A tryptophan sits at the heart of this site on RsfS, a ribosomal silencing factor from Bacillota. It lies where a helical stretch rich in aromatic and leucine side chains gives way to a more polar loop. The binder is an antibody Fv.

Target sequence: MTSLEQARKIVQVMDSKKAKDIRLIKIEGISSLGDYFVVASASNTTQVKAIADEVEDEMTKLGLEPNRVEGRQSAQWILMDYYDVMVHVFLDEARSFYNLERLWSDAPQLDISDLLTQN

Starting design: VH: QVQLVQSGAEVKKPGSSVKVSCKASGGFFDGSRISWVRQAPGQGLEYLGWIVVFFDDTKYNEKFKGRVTITADKSTSTAYMELSSLRSEDTAVYYCARGALDDDDPDTYLGYWGQGTMVTVSS VL: DVVMTQSPLSLPVTLGQPASISCRSSQSLLQSDGKTYLYWFQQRPGQSPRRLIYKVSNRSSGVPDRFSGSGSGTDFTLKISRVEAEDVGVYYCMQSIGGTYTFGQGTKLEIK

Backbone model:
């Protein structure tokens, strides 16, 4: 399963859990952190945890375990390191404060409209 | 007020190393990309590399990859660029520049520049 | 490597007249996200560079509206509608494809 296929699956899972403002950023060749950033947010910490839990559960079904998971306790910002795919689930306020997407604004954001359900 | 203040001028011998500091004030340092650019006397601008501070994520110009090391110290809000195996061709003004600031410009790469650090390499 | 070529390299202008600087890239700067990764910088005598324009046509904060950028693909232009004395300096275009910056060789603007 390629890193792009993994990233696209994670987007689908996030959308199924009603994550907000999902972004898929191609950082391959730009960042040393991996190939893709997948970023989303939620309005409360319970939902942040639920999104992260579902991503982990669905990736486990595919035989994929994270290298590390950080921030799960506070659920202000959960980082899930899938080696070539970095998954970020933010509480809305934390996403606004850190604004980390702009640090790779020179990296392409991929079109994910085919992965998202209608509102 | 956003400022980038660099360390003072240096005179170095060929074969040695130099480490230039870039202290940031104002804004959120950890949420910054700090880039390094040099300018040889009477010449244009040349990119060296950058660091995304929060993640300690670096990228180097291939021309300099093996001689350049970029680091940051979050506790002092200071970025560093070390250039090793110095040659006379490395004589230049070295600039740091900052992108991710607290304003209305979401694509602020190289938006704010330090004052520059003259590094002279001579025998 | 993406090569950035500026013309002219020297640009004497009369105060109050327009000025135009061209920048050509060795490959398209248009990326799959529909954005074009081209920037303009100004360096006044004895000063650090200053970003004027980001992503072709967006003025940085504090840049006068007499500065404008345009272009697409491989061909880009910086225009100054009415040159002022403070506009003296060297102007650079830059690309940032793949997180690796390369600059044009610079255009020296002087008042004649």
């Amino acid at each position: 399963m390629t890193s792009l296929e993994q990233a696209r699956k994670i987007v689908q899972v996030m959308d199924s859990k009603k994550a907000k403002d999902i972004r898929l950023i191609k950082i391959e060749g730009i960042s040393s952190l991996g190939d893709y950033f997948v970023v989303a947010s939620a309005s409360n910490t319970t939902q942040v945890k639920a999104i992260a839990d579902e991503v982990e559960d669905e990736m486990t079904k595919l035989g994929l375990e994270p290298n590390r998971v950080e921030g799960r306790q506070s659920a202000q910002w959960i980082l899930m390191d899938y080696y070539d795919v970095m998954v970020h689930v933010f509480l809305d306020e934390a996403r606004s404060f850190y604004n980390l997407e702009r640090l790779w604004s020179d990296a392409p954001q991929l079109d994910i409209s085919d992965l998202l359900t209608q509102n | 007020q956003v400022q980038l203040v660099q360390s003072g001028a240096e005179v170095k011998k060929p074969g040695s190393s130099v480490k230039v500091s870039c202290k940031a004030s104002g804004g959120f340092f950890d949420g910054s990309r700090i880039s390094w650019v040099r300018q040889a006397p009477g010449q244009g601008l040349e990119y060296l590399g950058w660091i995304v501070v929060f993640f300690d994520d670096t990228k180097y110009n291939e021309k300099f990859k093996g001689r350049v090391t970029i680091t940051a110290d979050k506790s002092t809000s200071t970025a560093y660029m070390e250039l090793s195996s110095l040659r006379s061709e490395d004589t230049a003004v070295y600039y740091c520049a900052r992108g991710a600031l607290d304003d209305d410009d979401p694509d602020t790469y190289l938006g704010y520049w330090g004052q520059g650090t003259m590094v002279t390499v001579s025998s | 490597d993406v090569v950035m070529t500026q013309s002219p390299l020297s640009l004497p202008v009369t105060l109050g007249q327009p000025a135009s600087i061209s920048c050509r890239s060795s490959q398209s700067l248009l990326q799959s996200d529909g954005k074009t990764y081209l920037y303009w910088f100004q360096q006044r005598p004895g000063q650090s560079p200053r970003r004027l324009i980001y992503k072709v046509s967006n003025r940085s904060s504090g840049v006068p509206d007499r500065f404008s950028g345009s272009g697409s693909g491989t061909d880009f232009t910086l225009k100054i509608s009415r040159v002022e004395a403070e506009d003296v300096g060297v102007y650079y275009c830059m690309q940032s494809i793949g997180g690796t910056y390369t600059f044009g060789q610079g255009t020296k603007l002087e008042i004649k």

All structures and effects described here come from computational prediction, and real binding may differ. Numbering is sequential along each chain. Binder residues are marked VH or VL, and unmarked residues belong to the target.

At the start, CDR-H2 packs against that tryptophan, Trp104, and nearby hydrophobic residues. CDR-H1 meets the helical Phe97 and Tyr98, while CDR-H3 and VL follow the segment from Arg102 to Pro108. Each round alters the working design, the best variant so far, and is compared with it.

## Round 1: VH Tyr109His

VH Tyr109His, in CDR-H3, is predicted to be harmful and is dropped. The tyrosine lies along Leu103 to Asp106, hydrogen bonding to the target backbone and to Asp106. The smaller, more polar histidine may cover this stretch poorly, but the variant cannot be placed reliably on the target.

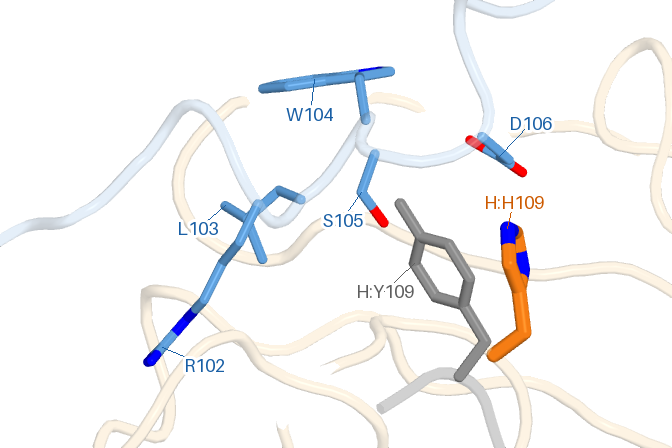
VH Tyr109His is overlaid on the earlier pose, with the old side chain gray, the new one orange and target residues Arg102 to Asp106 blue. Each close-up shows one of several predicted models, with close polar atoms joined by dashes; only those that persist from model to model count as bonds in the text.

## Round 2: VH Phe54Ile and Thr58Ile

With VH Phe54Ile and VH Thr58Ile in CDR-H2, predicted affinity is lower, so neither is kept. The phenylalanine rests against Trp77 and Tyr98, whereas the threonine has no consistent partner. The new binding geometry is uncertain, and either substitution could be responsible.

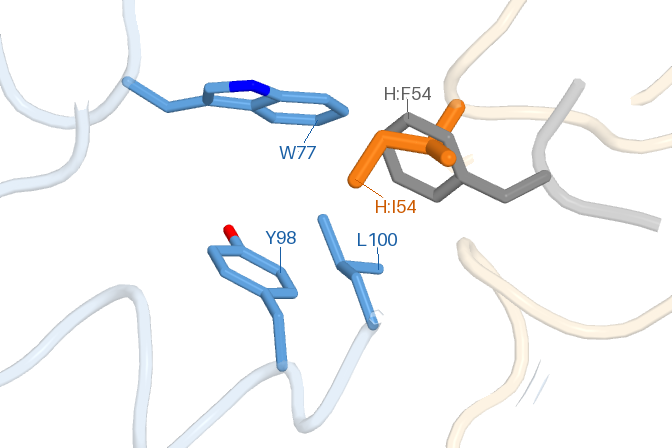
VH Phe54Ile appears with target Trp77, Tyr98 and Leu100.

## Round 3: VH Phe28Leu and Ser32Phe

The CDR-H1 pair VH Phe28Leu and VH Ser32Phe is predicted to be harmful and is set aside. It removes a ring that packs against Phe97 and Tyr98, and adds one where serine only grazes Leu103. Crowding is plausible, but there is no dependable model of the complex to confirm it.

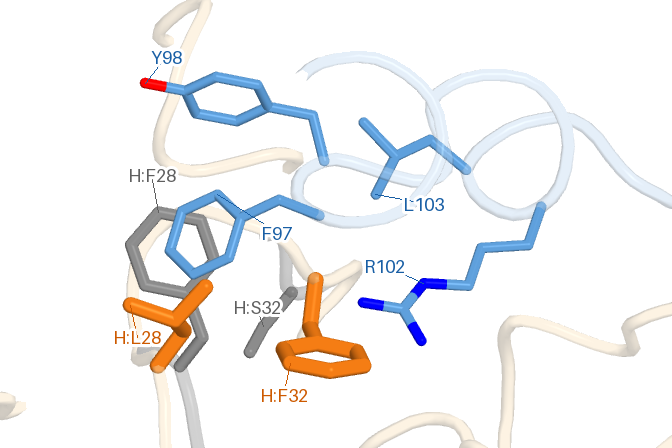
VH Phe28Leu and Ser32Phe are shown with target Phe97, Tyr98, Arg102 and Leu103.

## Round 4: VH Phe28Asn

VH Phe28Asn gives higher predicted affinity and enters the working design. Aromatic packing against Phe97 and Tyr98 gives way to a faint contact with Phe97, so the contacts do not explain the gain. A small polar residue may simply suit the loop better.

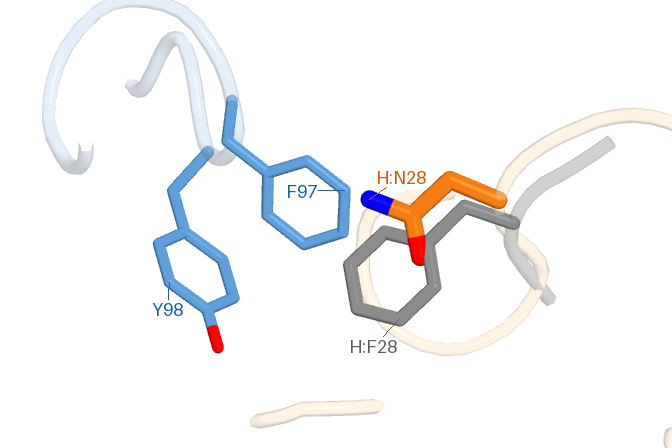
VH Phe28Asn is drawn beside target Phe97 and Tyr98.

## Round 5: VH Leu101Glu

Predicted affinity is lower with VH Leu101Glu in CDR-H3, and the leucine stays. Its backbone hydrogen bonds to Arg102, which the glutamate hardly reaches. Although glutamate and arginine carry opposite charges, no salt bridge appears to make up for the lost bond.

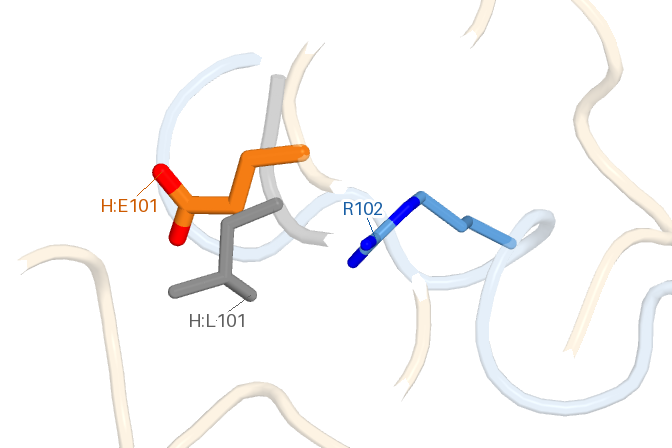
VH Leu101Glu is shown with target Arg102.

## Round 6: VH Gly31Asp

VH Gly31Asp, in CDR-H1, is predicted to be very harmful and is rejected. The glycine only brushes Leu103, yet replacing it leaves the Fv without a well-defined placement. Glycine fits tight spaces and permits unusual backbone angles, and either property could matter here.

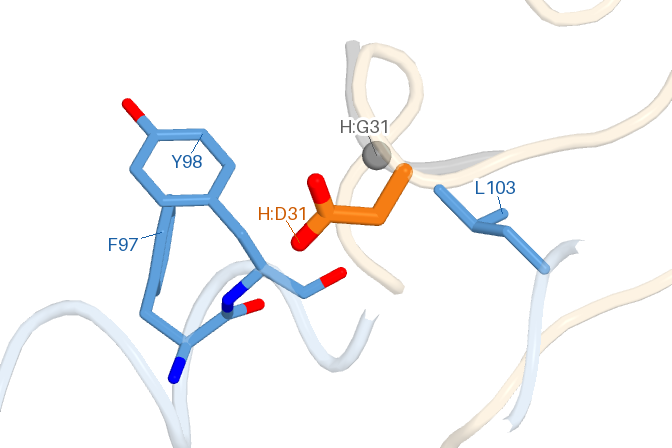
VH Gly31Asp is overlaid on the earlier pose with target Phe97, Tyr98 and Leu103.

## Round 7: VH Ser32Arg and Leu101Gln

Combining VH Ser32Arg with VH Leu101Gln makes predicted affinity much lower, and the working design stands. The serine lightly touches Leu103 and the leucine backbone bonds to Arg102, but the new contacts cannot be assigned with confidence. As in round 3, a bulky residue at VH 32 is a suspect, though it is never tested alone.

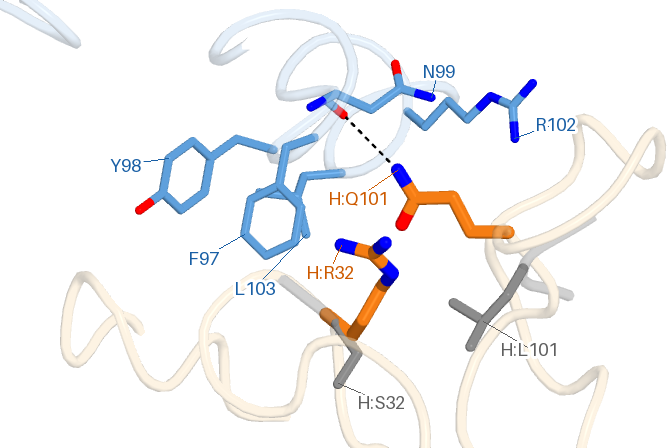
VH Ser32Arg and Leu101Gln appear with target Phe97, Tyr98, Asn99, Arg102 and Leu103.

## Round 8: VH Phe54Tyr

VH Phe54Tyr is predicted to be harmless but offers no clear gain, so phenylalanine remains. The tyrosine keeps the packing against Trp77 and loses that against Tyr98, while VH Tyr109 gives up its bond to the Asp106 backbone. The position appears to tolerate a hydroxyl without making use of it.

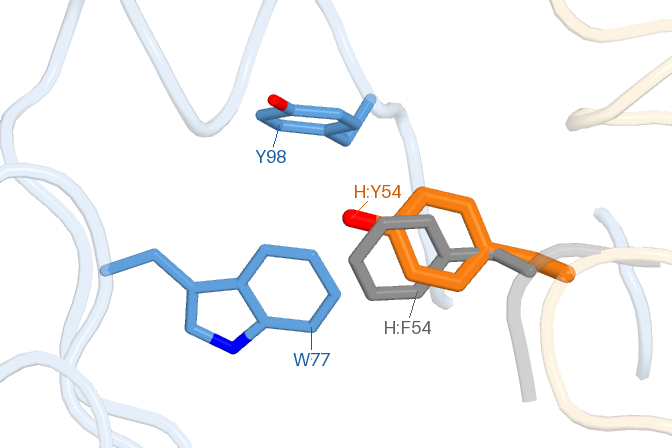
VH Phe54Tyr is drawn with target Trp77 and Tyr98.

## Round 9: VH Tyr109Leu

Predicted affinity is much higher with VH Tyr109Leu, which is carried forward. In the working design the tyrosine both packs against and hydrogen bonds to Ser105 and Asp106, whereas leucine merely packs against Asp106. Contacts alone do not account for the gain. Since histidine is predicted to be harmful here, smaller size seems insufficient, and leucine's branched, nonpolar shape may help CDR-H3 settle.

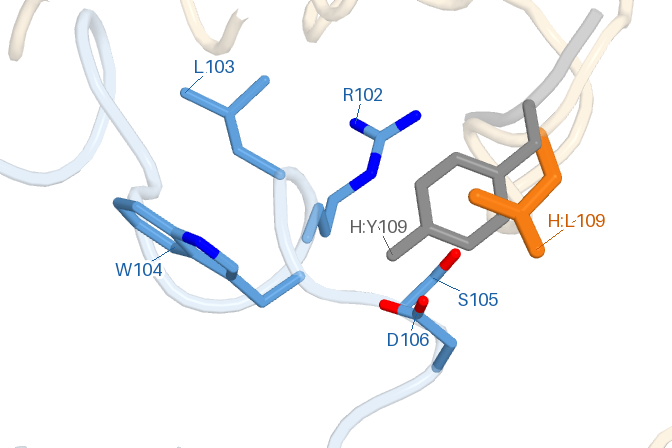
VH Tyr109Leu is shown along target residues Arg102 to Asp106.

## Round 10: VL Ser32Glu

VL Ser32Glu, in CDR-L1, is predicted to be helpful and joins the working design. Serine scarcely reaches Pro108 and Leu110. Glutamate packs against both and forms a salt bridge with Lys26 on a target strand, so its length and charge probably both contribute.

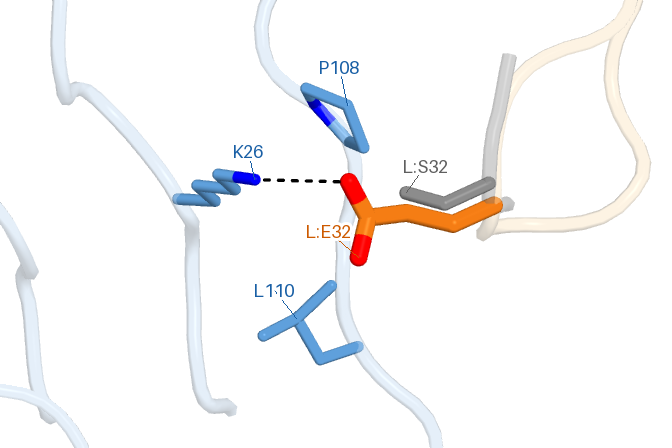
VL Ser32Glu appears with target Lys26, Pro108 and Leu110.

## Round 11: VH Phe54Val and Leu101Glu

Together, VH Phe54Val and VH Leu101Glu give higher predicted affinity, and both are kept. Valine contacts Trp77 and Tyr98, where the phenylalanine by now reaches only Trp77. Glutamate just grazes Arg102, giving up the leucine's backbone bond and its current packing against Asn99, Arg102 and Leu103.

Elsewhere, VH Asn28 gains packing and a backbone hydrogen bond at Phe97, VL Ser96 bonds to Asp106, and VH Asp57 loses its bond to Trp104. Round 5 makes it tempting to credit the valine, but the background has since changed and neither substitution is isolated here.

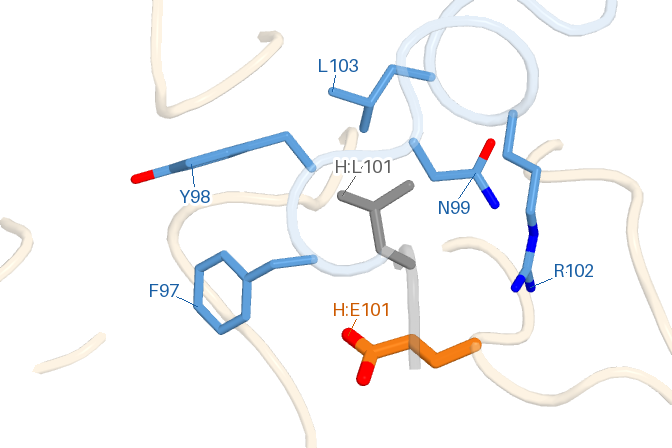
VH Leu101Glu is shown with target Phe97, Tyr98, Asn99, Arg102 and Leu103.

## Round 12: VH Asn28Ile and Leu109Arg

Pairing VH Asn28Ile with VH Leu109Arg is predicted to be very harmful, and both are discarded. Isoleucine still touches Phe97 but lacks asparagine's amide, and the hydrogen bond disappears. Arginine packs against Asp106 as leucine does, without a salt bridge, while VL Ser96 loses its hold on that aspartate. Either disruption could contribute.

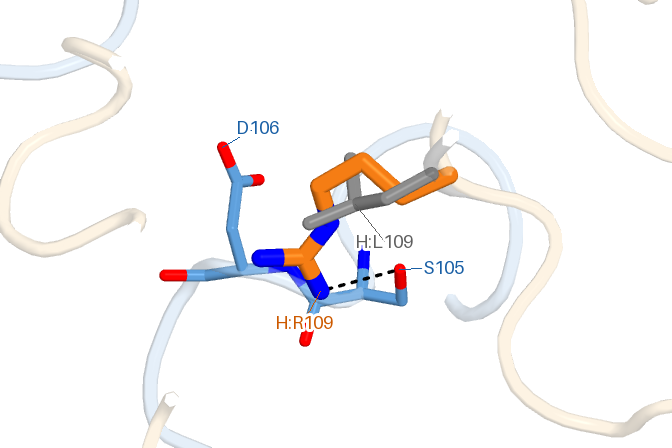
VH Leu109Arg is drawn beside target Ser105 and Asp106.

## Round 13: VH Val52Ile and VL Asp33Gln

Predicted affinity is much lower with VH Val52Ile and VL Asp33Gln, so neither is adopted. Isoleucine retains valine's contacts with Leu103 and Trp104. The CDR-L1 aspartate packs against Pro108 and Gln109 and bonds to the Gln109 backbone, whereas glutamine shifts to Gln109 and Leu110 without that bond.

VL Glu32 also leaves Leu110, and VL Ser96 loses its bond to Asp106, although VH Phe55 gains contact with Phe37. One or both larger side chains may disturb a close fit.

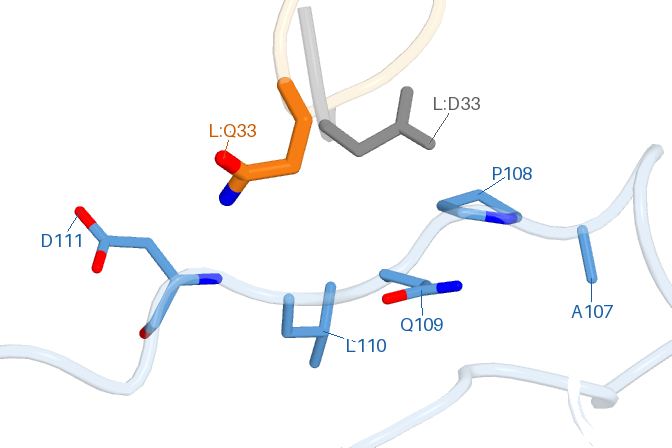
VL Asp33Gln appears along target residues Ala107 to Asp111.

## Round 14: VH Asp57Thr and Thr108Val

The combination of VH Asp57Thr and VH Thr108Val is predicted to be harmful and is not retained. In CDR-H2, aspartate's hydrogen bonds to target Ser31 and Ser32 vanish, leaving threonine against Leu33 and Trp104. In CDR-H3, a backbone bond to Ser105 gives way to valine packing against Arg102.

VH Phe55 reaches Phe37, but VH Lys59 stops packing against Ile30 and VL Ser96 leaves Asp106. The added packing apparently fails to repay these losses.

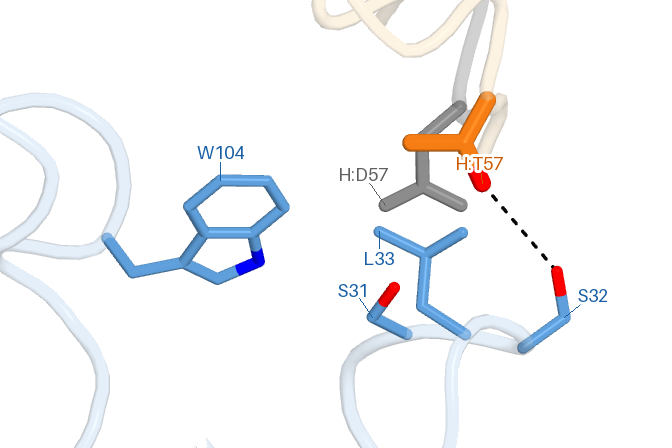
VH Asp57Thr is shown with target Ser31, Ser32, Leu33 and Trp104.

## Round 15: VH Phe55Ile

With VH Phe55Ile in CDR-H2, predicted affinity is lower, and phenylalanine stays. Its ring spans Leu33, Trp77, His88, Leu100 and Trp104. Isoleucine keeps Leu33 and the tryptophans but misses His88 and Leu100, suggesting that this pocket needs breadth as well as hydrophobicity.

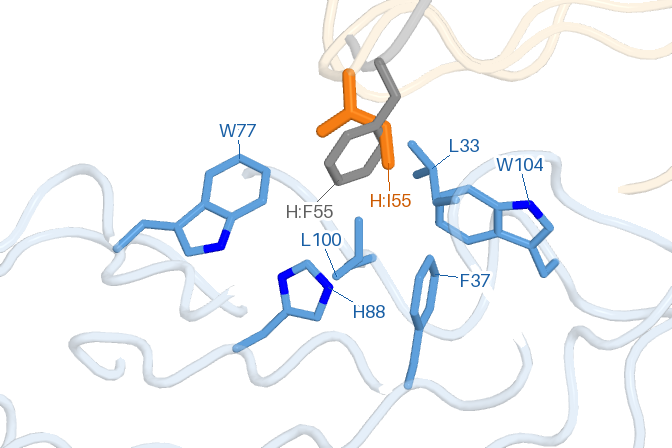
VH Phe55Ile is drawn among target Leu33, Phe37, Trp77, His88, Leu100 and Trp104.

## Round 16: VH Asn28Leu and Glu101Trp

VH Asn28Leu and VH Glu101Trp are jointly predicted to be harmful, leaving the working design unchanged. Tryptophan replaces a marginal contact at Arg102 with packing against Phe97, Tyr98 and Asn99. Leucine stays against Phe97 without bonding to its backbone. That loss echoes round 12, though neither round isolates it.

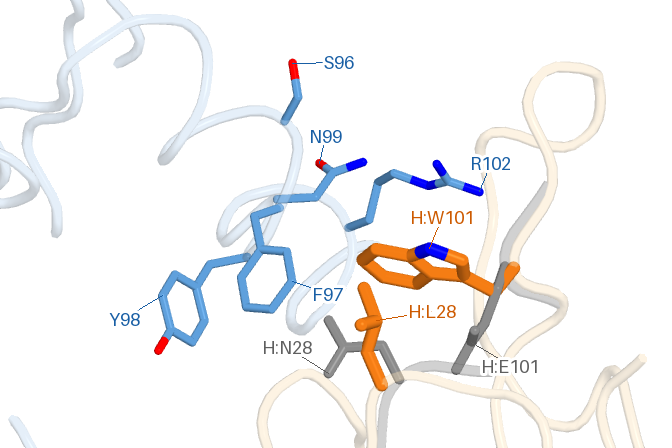
VH Asn28Leu and Glu101Trp appear with target Ser96 to Asn99 and Arg102.

## What the target wants from a binder

The best design overall comes from round 11, with much higher predicted affinity than the start. It carries VH Phe28Asn, VH Phe54Val, VH Leu101Glu, VH Tyr109Leu and VL Ser32Glu.

Final design: VH: QVQLVQSGAEVKKPGSSVKVSCKASGGNFDGSRISWVRQAPGQGLEYLGWIVVVFDDTKYNEKFKGRVTITADKSTSTAYMELSSLRSEDTAVYYCARGAEDDDDPDTLLGYWGQGTMVTVSS VL: DVVMTQSPLSLPVTLGQPASISCRSSQSLLQEDGKTYLYWFQQRPGQSPRRLIYKVSNRSSGVPDRFSGSGSGTDFTLKISRVEAEDVGVYYCMQSIGGTYTFGQGTKLEIK

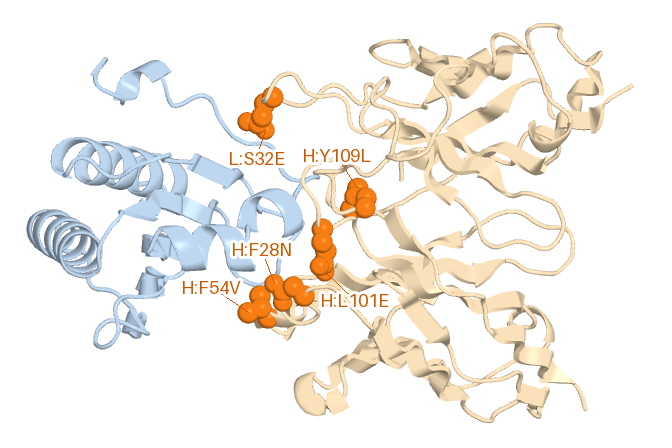
The final complex shows the target in pale blue, the binder in pale orange and side chains that differ from the start as orange spheres.

The predictions favor a hydrophobic core in CDR-H2, with a broad aromatic ring at VH 55 in the pocket beside Trp104. VH Val52 covers Leu103 and Trp104, VH Trp50 meets Ile30, and a compact valine at VH 54 suffices to reach Trp77 and Tyr98.

Around that core, they favor well-placed polar groups: glutamate at VL 32 for Lys26, aspartate at VH 57 for target Ser31 and Ser32, aspartate at VL 33 for the Gln109 backbone, and asparagine at VH 28 beside Phe97. Asp106 is held by VH Arg33 and VL Ser96, with leucine the preferred neighbor at VH 109.

The predictions disfavor aspartate in place of VH Gly31, histidine at VH 109 and isoleucine at VH 55. Paired substitutions argue less firmly against bulk at VH 32, larger residues at VH 52 or VL 33, and arginine at VH 109. Glutamate at VH 101 is predicted to be harmful alone in an earlier design yet is present in the best one, so that position should be judged together with the rest of the interface.